# Mutating a minibinder against ArdA

The target is the antirestriction protein ArdA from Bacillota.

Target sequence: MKNEIKIVIGSWGSYNECNERALGSEWLTLNDYDDWDEIAEELKKQGFILDGIDEELFVQDIENFIASNSVNWDYVHPQSLFELLKKSGVLDDDDKYEKSVIYCDIQGYEYWKQKVKDYDDAWDEDIYLYPDMDWYDLGYYFLHEVDCIAIPECLENYIDYERYGEQFSYDGFHEYDGGIAEIRG

Starting binder sequence: GKRVIIVVTVELSGSADVRAELRNDDGDVAVVTARLTKEDGKKTQDLNVDGVPPALLPSPKQKKDFARDIKLAAADAVRAGESITVELKNRYNN

Computed backbone of the complex, before any changes:
Amino acid sequence: MKNEIKIVIGSWGSYNECNERALGSEWLTLNDYDDWDEIAEELKKQGFILDGIDEELFVQDIENFIASNSVNWDYVHPQSLFELLKKSGVLDDDDKYEKSVIYCDIQGYEYWKQKVKDYDDAWDEDIYLYPDMDWYDLGYYFLHEVDCIAIPECLENYIDYERYGEQFSYDGFHEYDGGIAEIRG
Amino acid sequence: GKRVIIVVTVELSGSADVRAELRNDDGDVAVVTARLTKEDGKKTQDLNVDGVPPALLPSPKQKKDFARDIKLAAADAVRAGESITVELKNRYNN
């Protein structure tokens, strides 16, 4: 996997006591684990007392998360977060990771969570990416290759492909940094 | 909304011959076939999705999206120069 989500898991108990674990775990690459029990074993190896002082965990830091803003980390449990990310397939599939970042930018993280709840790992099957296309490219592609609309040869140079492409913005198409995304549901 | 699984197969033999099978968890099944030519002046209109039962595609928007899936699959097959099969899961939250 090229897209790795890394986390520092903190313990409220250790934070409040200012002990040696008060700064949280070492960085954990979530993509390396199959289930939460594996993460729990790694935390125990690092000295966490999960059935005692370190029972209440929180996300102390995170890198390469799918949402760039608007997450209230005080209400995020590390286990629930991992299980959501695993259920969605974003930890195991770079294409799903890319779509999740794009979807969260356009629709928001809470909508993404609901989509995964409704569809599991198939949440992304009604999301299509058109990489490296602007509205002109999209209009050309749909007119000539997808919808295959017949255009008299003498008129082809007069078509406003950009304007034709921009009409798709009313049909669930959105710009992102790498191209255009189609979100249907 | 019930899950609908859609399997789209595109065979290239001078034209893009499409077969799309839809099914849900309740045992409803439908098949749509189309011939989408890749030549200049291609007919994209040899595709009719209106007959798909509401149990599988409840709304006009879903039928429009399904037609687009078929055309996109055909366009992908033509660009790649080879027959393809695409499986689409979890199509509707109605």

All structures and changes in binding are computed predictions, and none has been checked by measurement.

## Helix 1 and the binder's loops

The first mutant combines K71→R and N90→D. Binder K71 lies against target V146 and forms a salt bridge with D147, while binder N90 rests on target Y119 and A122. Relative to the starting design, predicted binding deteriorates. R71 loses the salt bridge and D90 only grazes the target, possibly because its charge suits this acidic surface poorly. The start remains the incumbent, the best design so far.

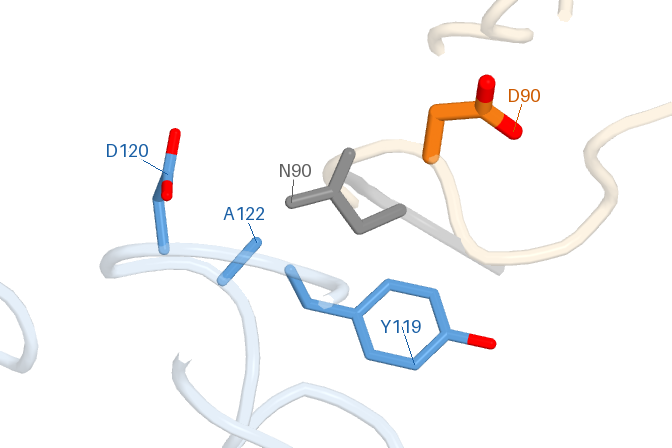
N90→D near target Y119, D120 and A122, with the old side chain gray, the new one orange and target residues blue. Only one of the repeated predictions is pictured each time, with dashes for its possible hydrogen bonds; the discussion ignores those that don't recur across predictions.

Next come K42→A and D76→E, at binder positions that just brush target C148 and Y141, respectively. This mutant is predicted to outperform the incumbent, and both mutations carry forward. Their own contacts stay marginal, but binder R68 now meets target R184, and binder A75 meets target Y141. The helix may sit more snugly, though neither mutation can be credited alone.

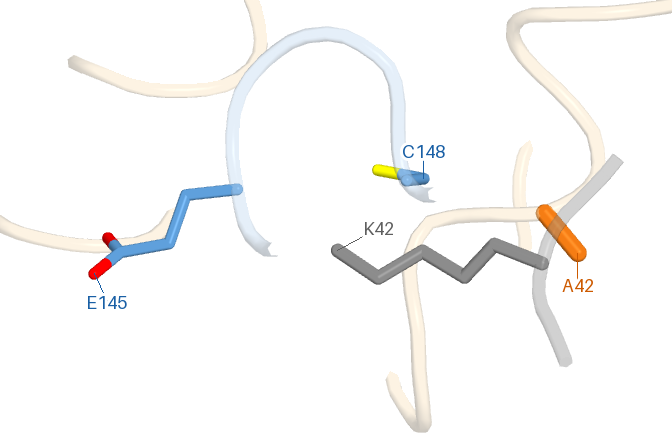
K42→A beside target E145 and C148.

D69→H and E87→Q arrive together. Binder D69 hydrogen-bonds to target Y128 and pairs with R184; binder E87 skims target E125. Predicted affinity falls steeply. No reliable binding pose emerges, so the lost charge pairing is only a plausible cause.

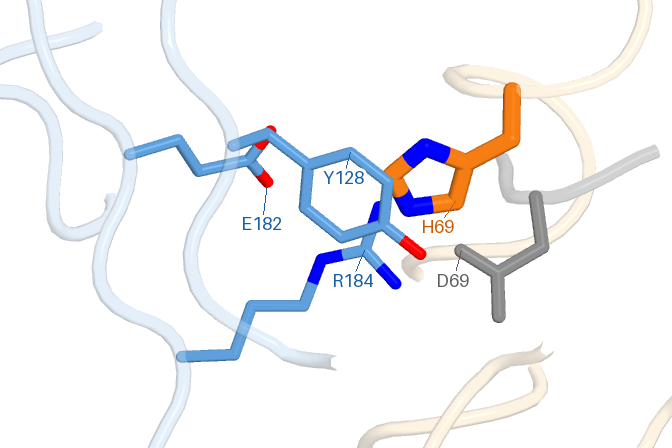
D69→H laid onto the earlier pose, with target Y128, E182 and R184.

A75→G removes a binder methyl group that sits against target Y141 and V146. The mutant is modelled to bind far less well than the incumbent and cannot be placed with confidence. Glycine probably costs both nonpolar contact and helix stability.

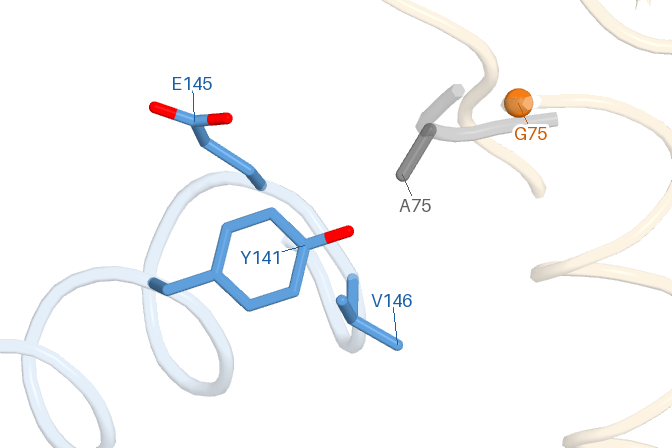
A75→G beside target Y141, E145 and V146.

Q45→A is paired with N90→F. Binder Q45 grazes target D147 and C148; binder N90 contacts target Y119 and hydrogen-bonds with A122 and E125. Once both are in the sequence, affinity is expected to be much lower. The pose shifts, A45 has no lasting contact, and F90 merely brushes target R184. Backbone bonds form near target D147, but binder K89 and R91 lose hydrogen bonds, suggesting that the ring unsettles their loop.

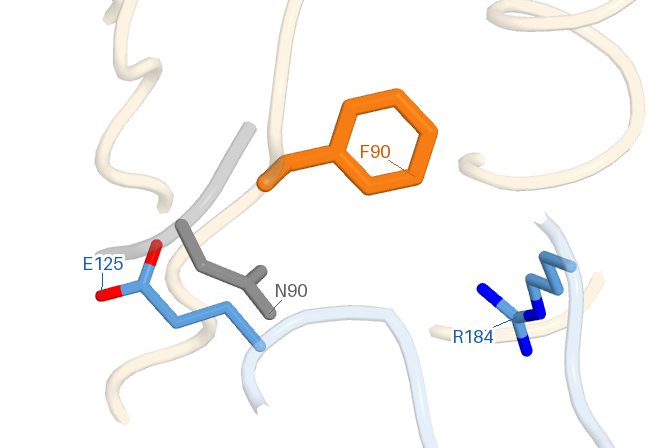
N90→F with target E125 and R184, the old binder laid onto the new pose.

E87→R and N90→Y replace the binder glutamate near target E125 and the same asparagine against target Y119 and A122. Predicted affinity after these mutations is greatly reduced. There is no dependable pose to inspect, but an aromatic ring may again be a poor substitute for the compact amide.

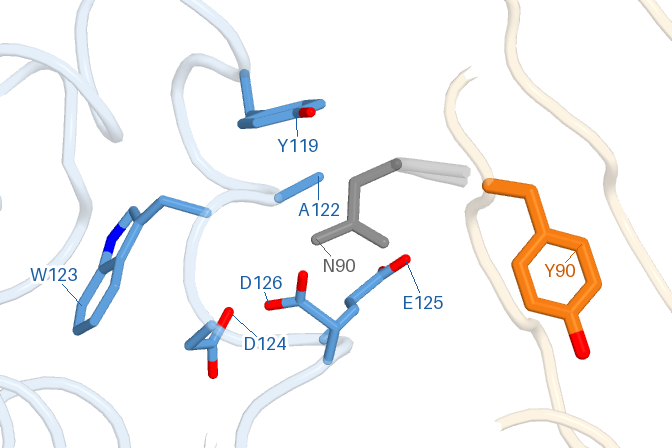
N90→Y laid onto the earlier pose, near target Y119, A122 and E125.

## The middle of helix 1 and the interface rim

R3→N and R68→W replace two binder arginines. R3 touches target Y119 and bonds to the D118 backbone; R68 bridges target D171 and E182 while lying against F142, F173 and R184. Relative to the incumbent, computed binding deteriorates sharply, leaving no trustworthy pose. Tryptophan cannot form those salt bridges, although losing R3 may also matter.

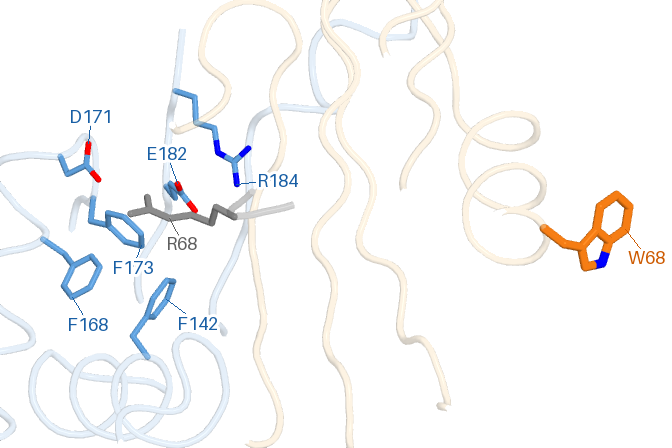
R68→W laid onto the earlier pose, among target F142, D171, F173 and E182.

K43→N changes a binder loop residue with no steady partner. The mutant is predicted to bind better than the incumbent and replaces it. N43 lightly touches target D147 and C148, and binder K61 loses its hydrogen bond to the target R184 backbone. These contacts do not explain the gain.

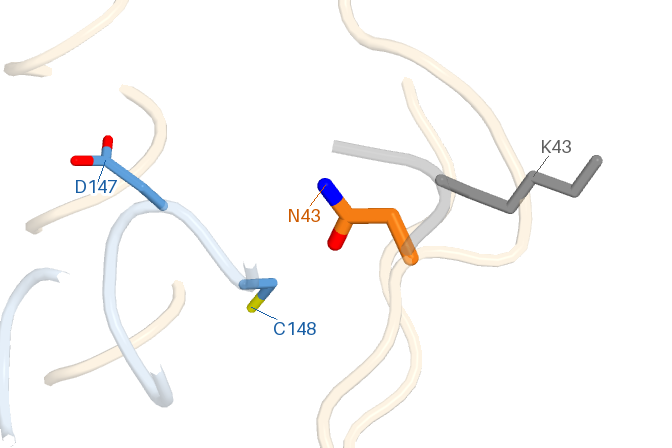
K43→N beside target D147 and C148.

D69→Y alone replaces the binder aspartate that links target Y128 and R184. Modelled affinity drops heavily, and the binder's placement becomes uncertain. As with histidine, a ring seems unable to stand in for a small, negatively charged group.

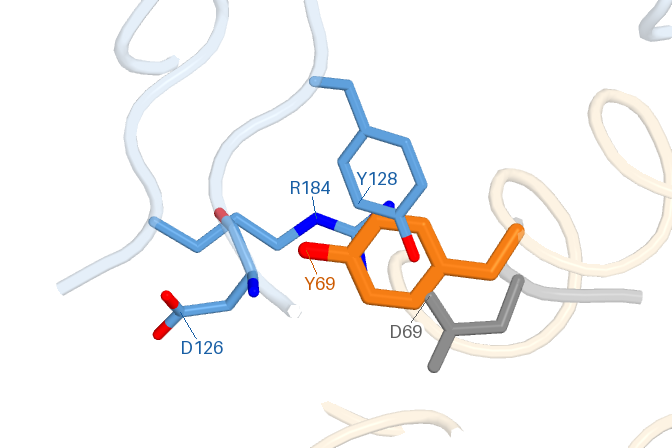
D69→Y laid onto the earlier pose, with target D126, Y128 and R184.

R68→K comes with L72→Y. Binder R68 pairs with target D171 and E182 and leans on F142 and R184; binder L72 nestles among target Y128, Y130 and V146. Predicted association is far weaker than the incumbent's. K68 keeps the salt bridges without the packing, while Y72 trades ring contacts for hydrogen bonds to target Y130 and E182. Binder A75 and R79 also leave target Y141. Polar contacts apparently cannot replace close packing here.

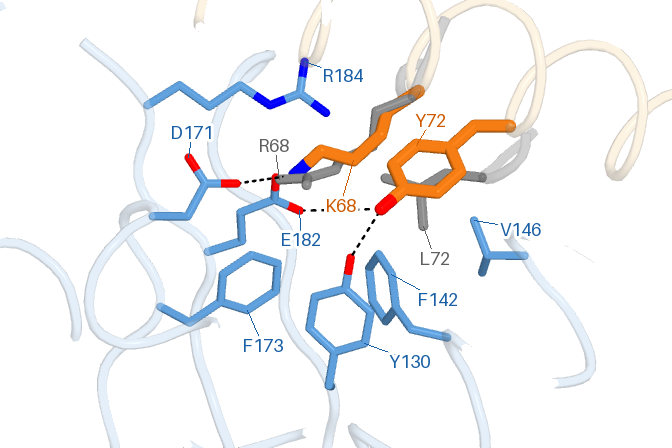
R68→K and L72→Y among target Y130, F142, V146, D171 and E182.

A42→K restores the original lysine, alongside L88→F. Binder A42 skims target C148, and binder L88 skims target E125 and Y128. With both in place, affinity is expected to be lower. The new side chains remain peripheral. Binder K89 gains a salt bridge to target D121, but binder N90 loses contacts with target Y119, A122 and D126, which may outweigh it.

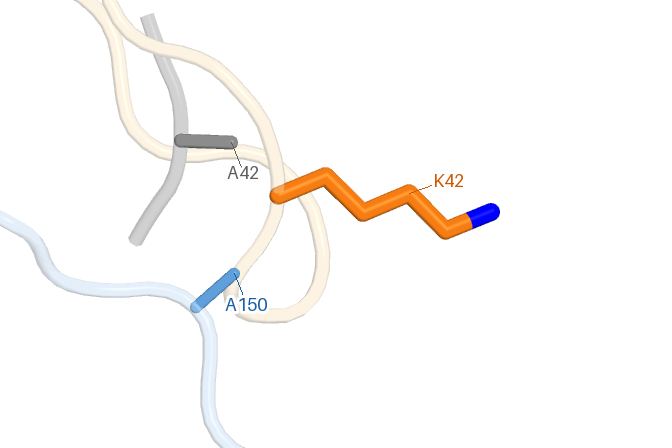
A42→K near target A150, the old binder laid onto the new pose.

N93→D alters a binder residue with no persistent target contact in the incumbent. Computed affinity afterwards is reduced. D93 also finds no partner, and despite gains elsewhere, binder L72 leaves target Y128 and Y130. Repulsion from the acidic target is possible, but no direct contact accounts for the result.

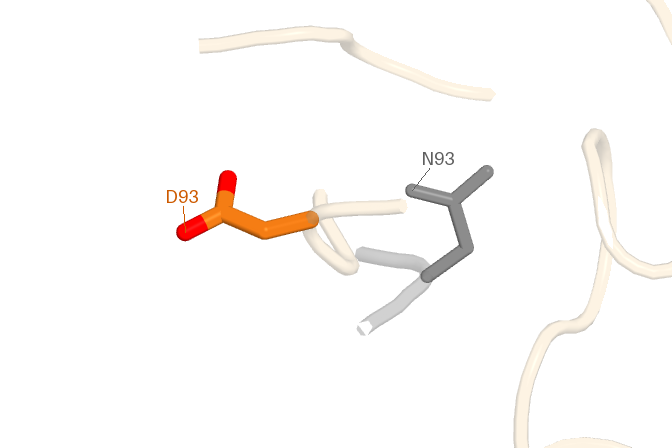
N93→D, with no target residue close enough to draw.

## Helix 1, strand 4 and the C-terminal loop

R79→W is combined with L88→E. Binder R79 lies along target Y141 and pairs with E145, whereas binder L88 hardly reaches target E125 and Y128. Against the incumbent, predicted binding deteriorates greatly. W79 holds no stable contact, and E88 hydrogen-bonds to target Y128 as binder L72 loses that ring. Either the missing salt bridge or the rearrangement could be responsible.

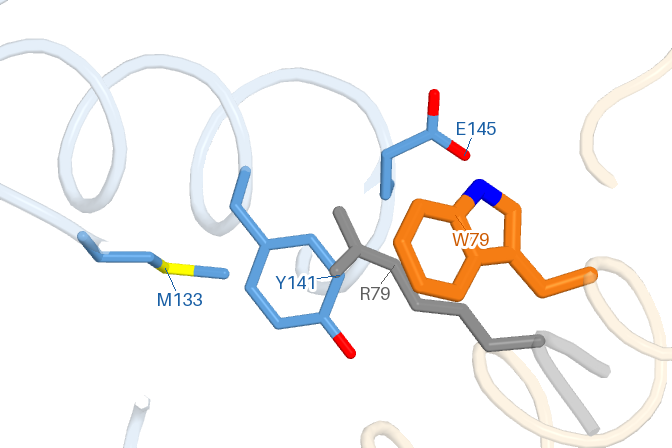
R79→W near target M133, Y141 and E145.

R79→Q changes the same partner of target Y141 and E145, now with R91→V. Binder R91 rests on target D126 and hydrogen-bonds to Y128 and the E125 backbone. This mutant is predicted to underperform the incumbent by a wide margin. Q79 disengages and V91 settles against target Y119. Both replacements probably lack the reach and charge of arginine that these sites use.

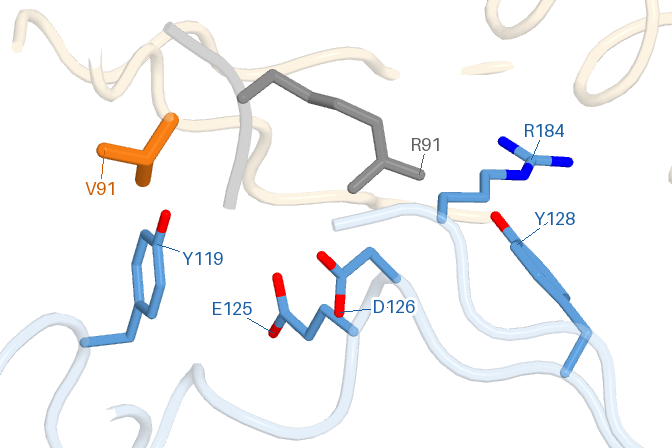
R91→V among target Y119, E125, D126 and Y128.

D69→E lengthens the binder's link to target Y128 and R184 by one methylene. Modelled affinity falls sharply. The salt bridge survives, but the Y128 hydrogen bond goes, and binder D65, R68 and A75 lose contacts too. Together with the histidine and tyrosine mutants, this suggests that the site needs aspartate's length as well as its charge.

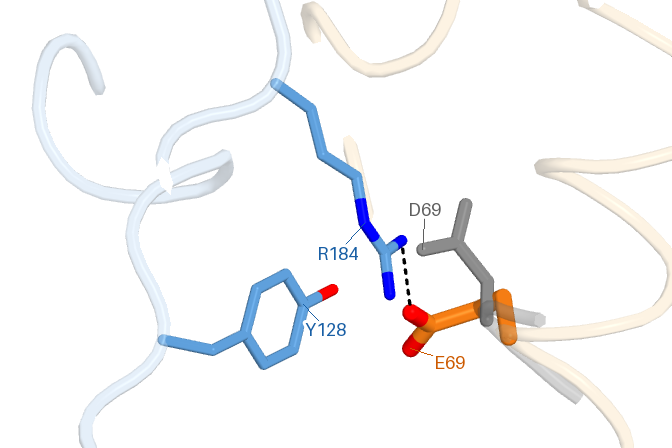
D69→E beside target Y128 and R184.

E87→K accompanies R91→Q. Binder E87 grazes target E125, while binder R91 engages target E125, D126 and Y128. The mutant is computed to associate much more weakly than the incumbent. K87 has no regular partner and Q91 lies against target Y119, so a neutral polar group seems not to reproduce arginine's hydrogen bonds.

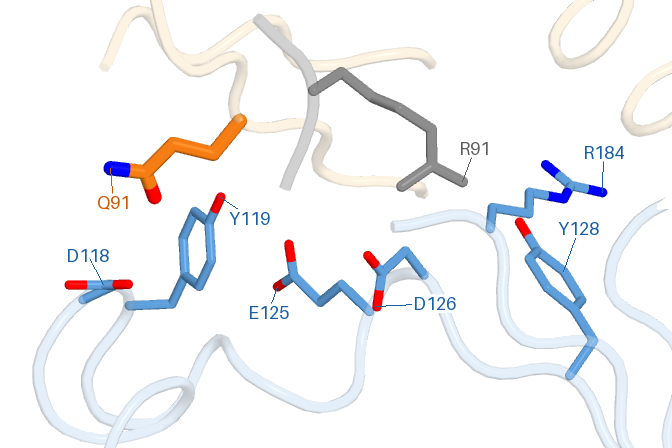
R91→Q among target Y119, E125, D126 and Y128.

E87→S and R91→I revisit those binder positions near target E125 and Y128. Once they are introduced, expected affinity is far lower. S87 makes no steady contact, I91 rests on target Y119, and binder D69 loses its bond to target Y128. Losing R91 is the likely common cause across its replacements, though it is never mutated alone.

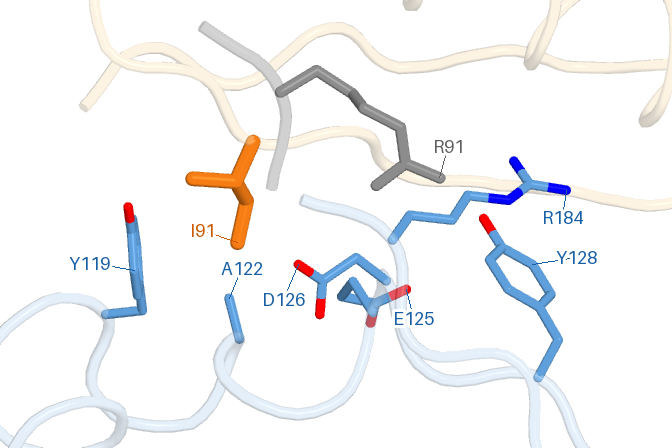
R91→I among target Y119, E125, D126 and Y128.

E87→H changes only the binder glutamate at the edge of target E125. Predicted affinity after this mutation is reduced. H87 has no lasting contact, and binder N90 loses interactions with target Y119, A122 and D126. E87 may therefore help indirectly by positioning the loop.

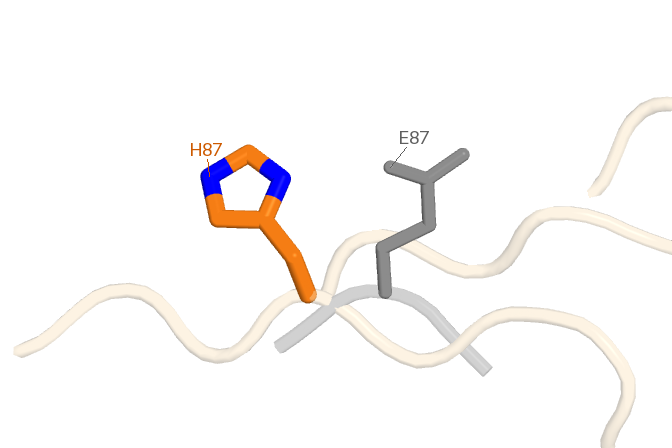
E87→H, with no target residue near enough to draw.

## The whole interface

The best design carries K42→A, K43→N and D76→E. It is predicted to bind far better than the start, with a confidently modelled interface.

Final binder sequence: GKRVIIVVTVELSGSADVRAELRNDDGDVAVVTARLTKEDGANTQDLNVDGVPPALLPSPKQKKDFARDIKLAAAEAVRAGESITVELKNRYNN

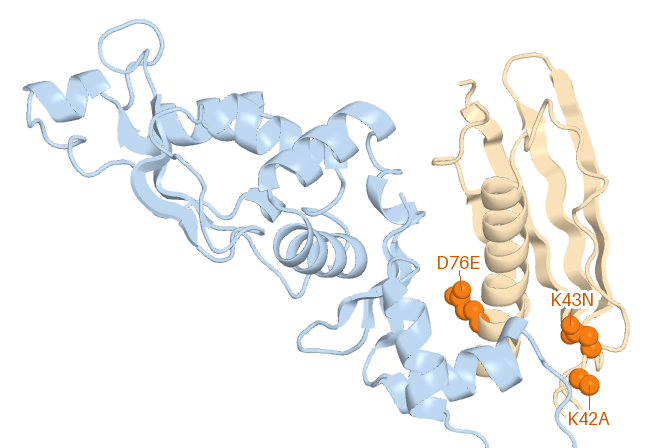
The final complex, with the target pale blue, the binder pale orange and side chains that differ from the start as orange spheres.

The predictions favor a binder helix that combines charge pairing with close packing. Binder K64, R68, K71 and R79 supply positive charge to target D171, E182, D147 and E145, with the arginines also lying against aromatic rings. Binder position 69 is best served by aspartate, which reaches both target Y128 and R184. Nonpolar L72 and A75 cover the target patch formed by Y128, Y130, Y141 and V146.

In the binder's C-terminal loop, the predictions favor a compact amide at 90 and arginine at 91, which hydrogen-bond along the target stretch from A122 to Y128, with E87 retained nearby.

They disfavor glycine at 75 and a longer acid at 69. Mutants with aromatic replacements at 68, 69, 72, 79 or 90 also fare badly, although most carry a second mutation. The predicted gains come from peripheral positions that leave the central side chains intact, but even peripheral mutations can disturb that core.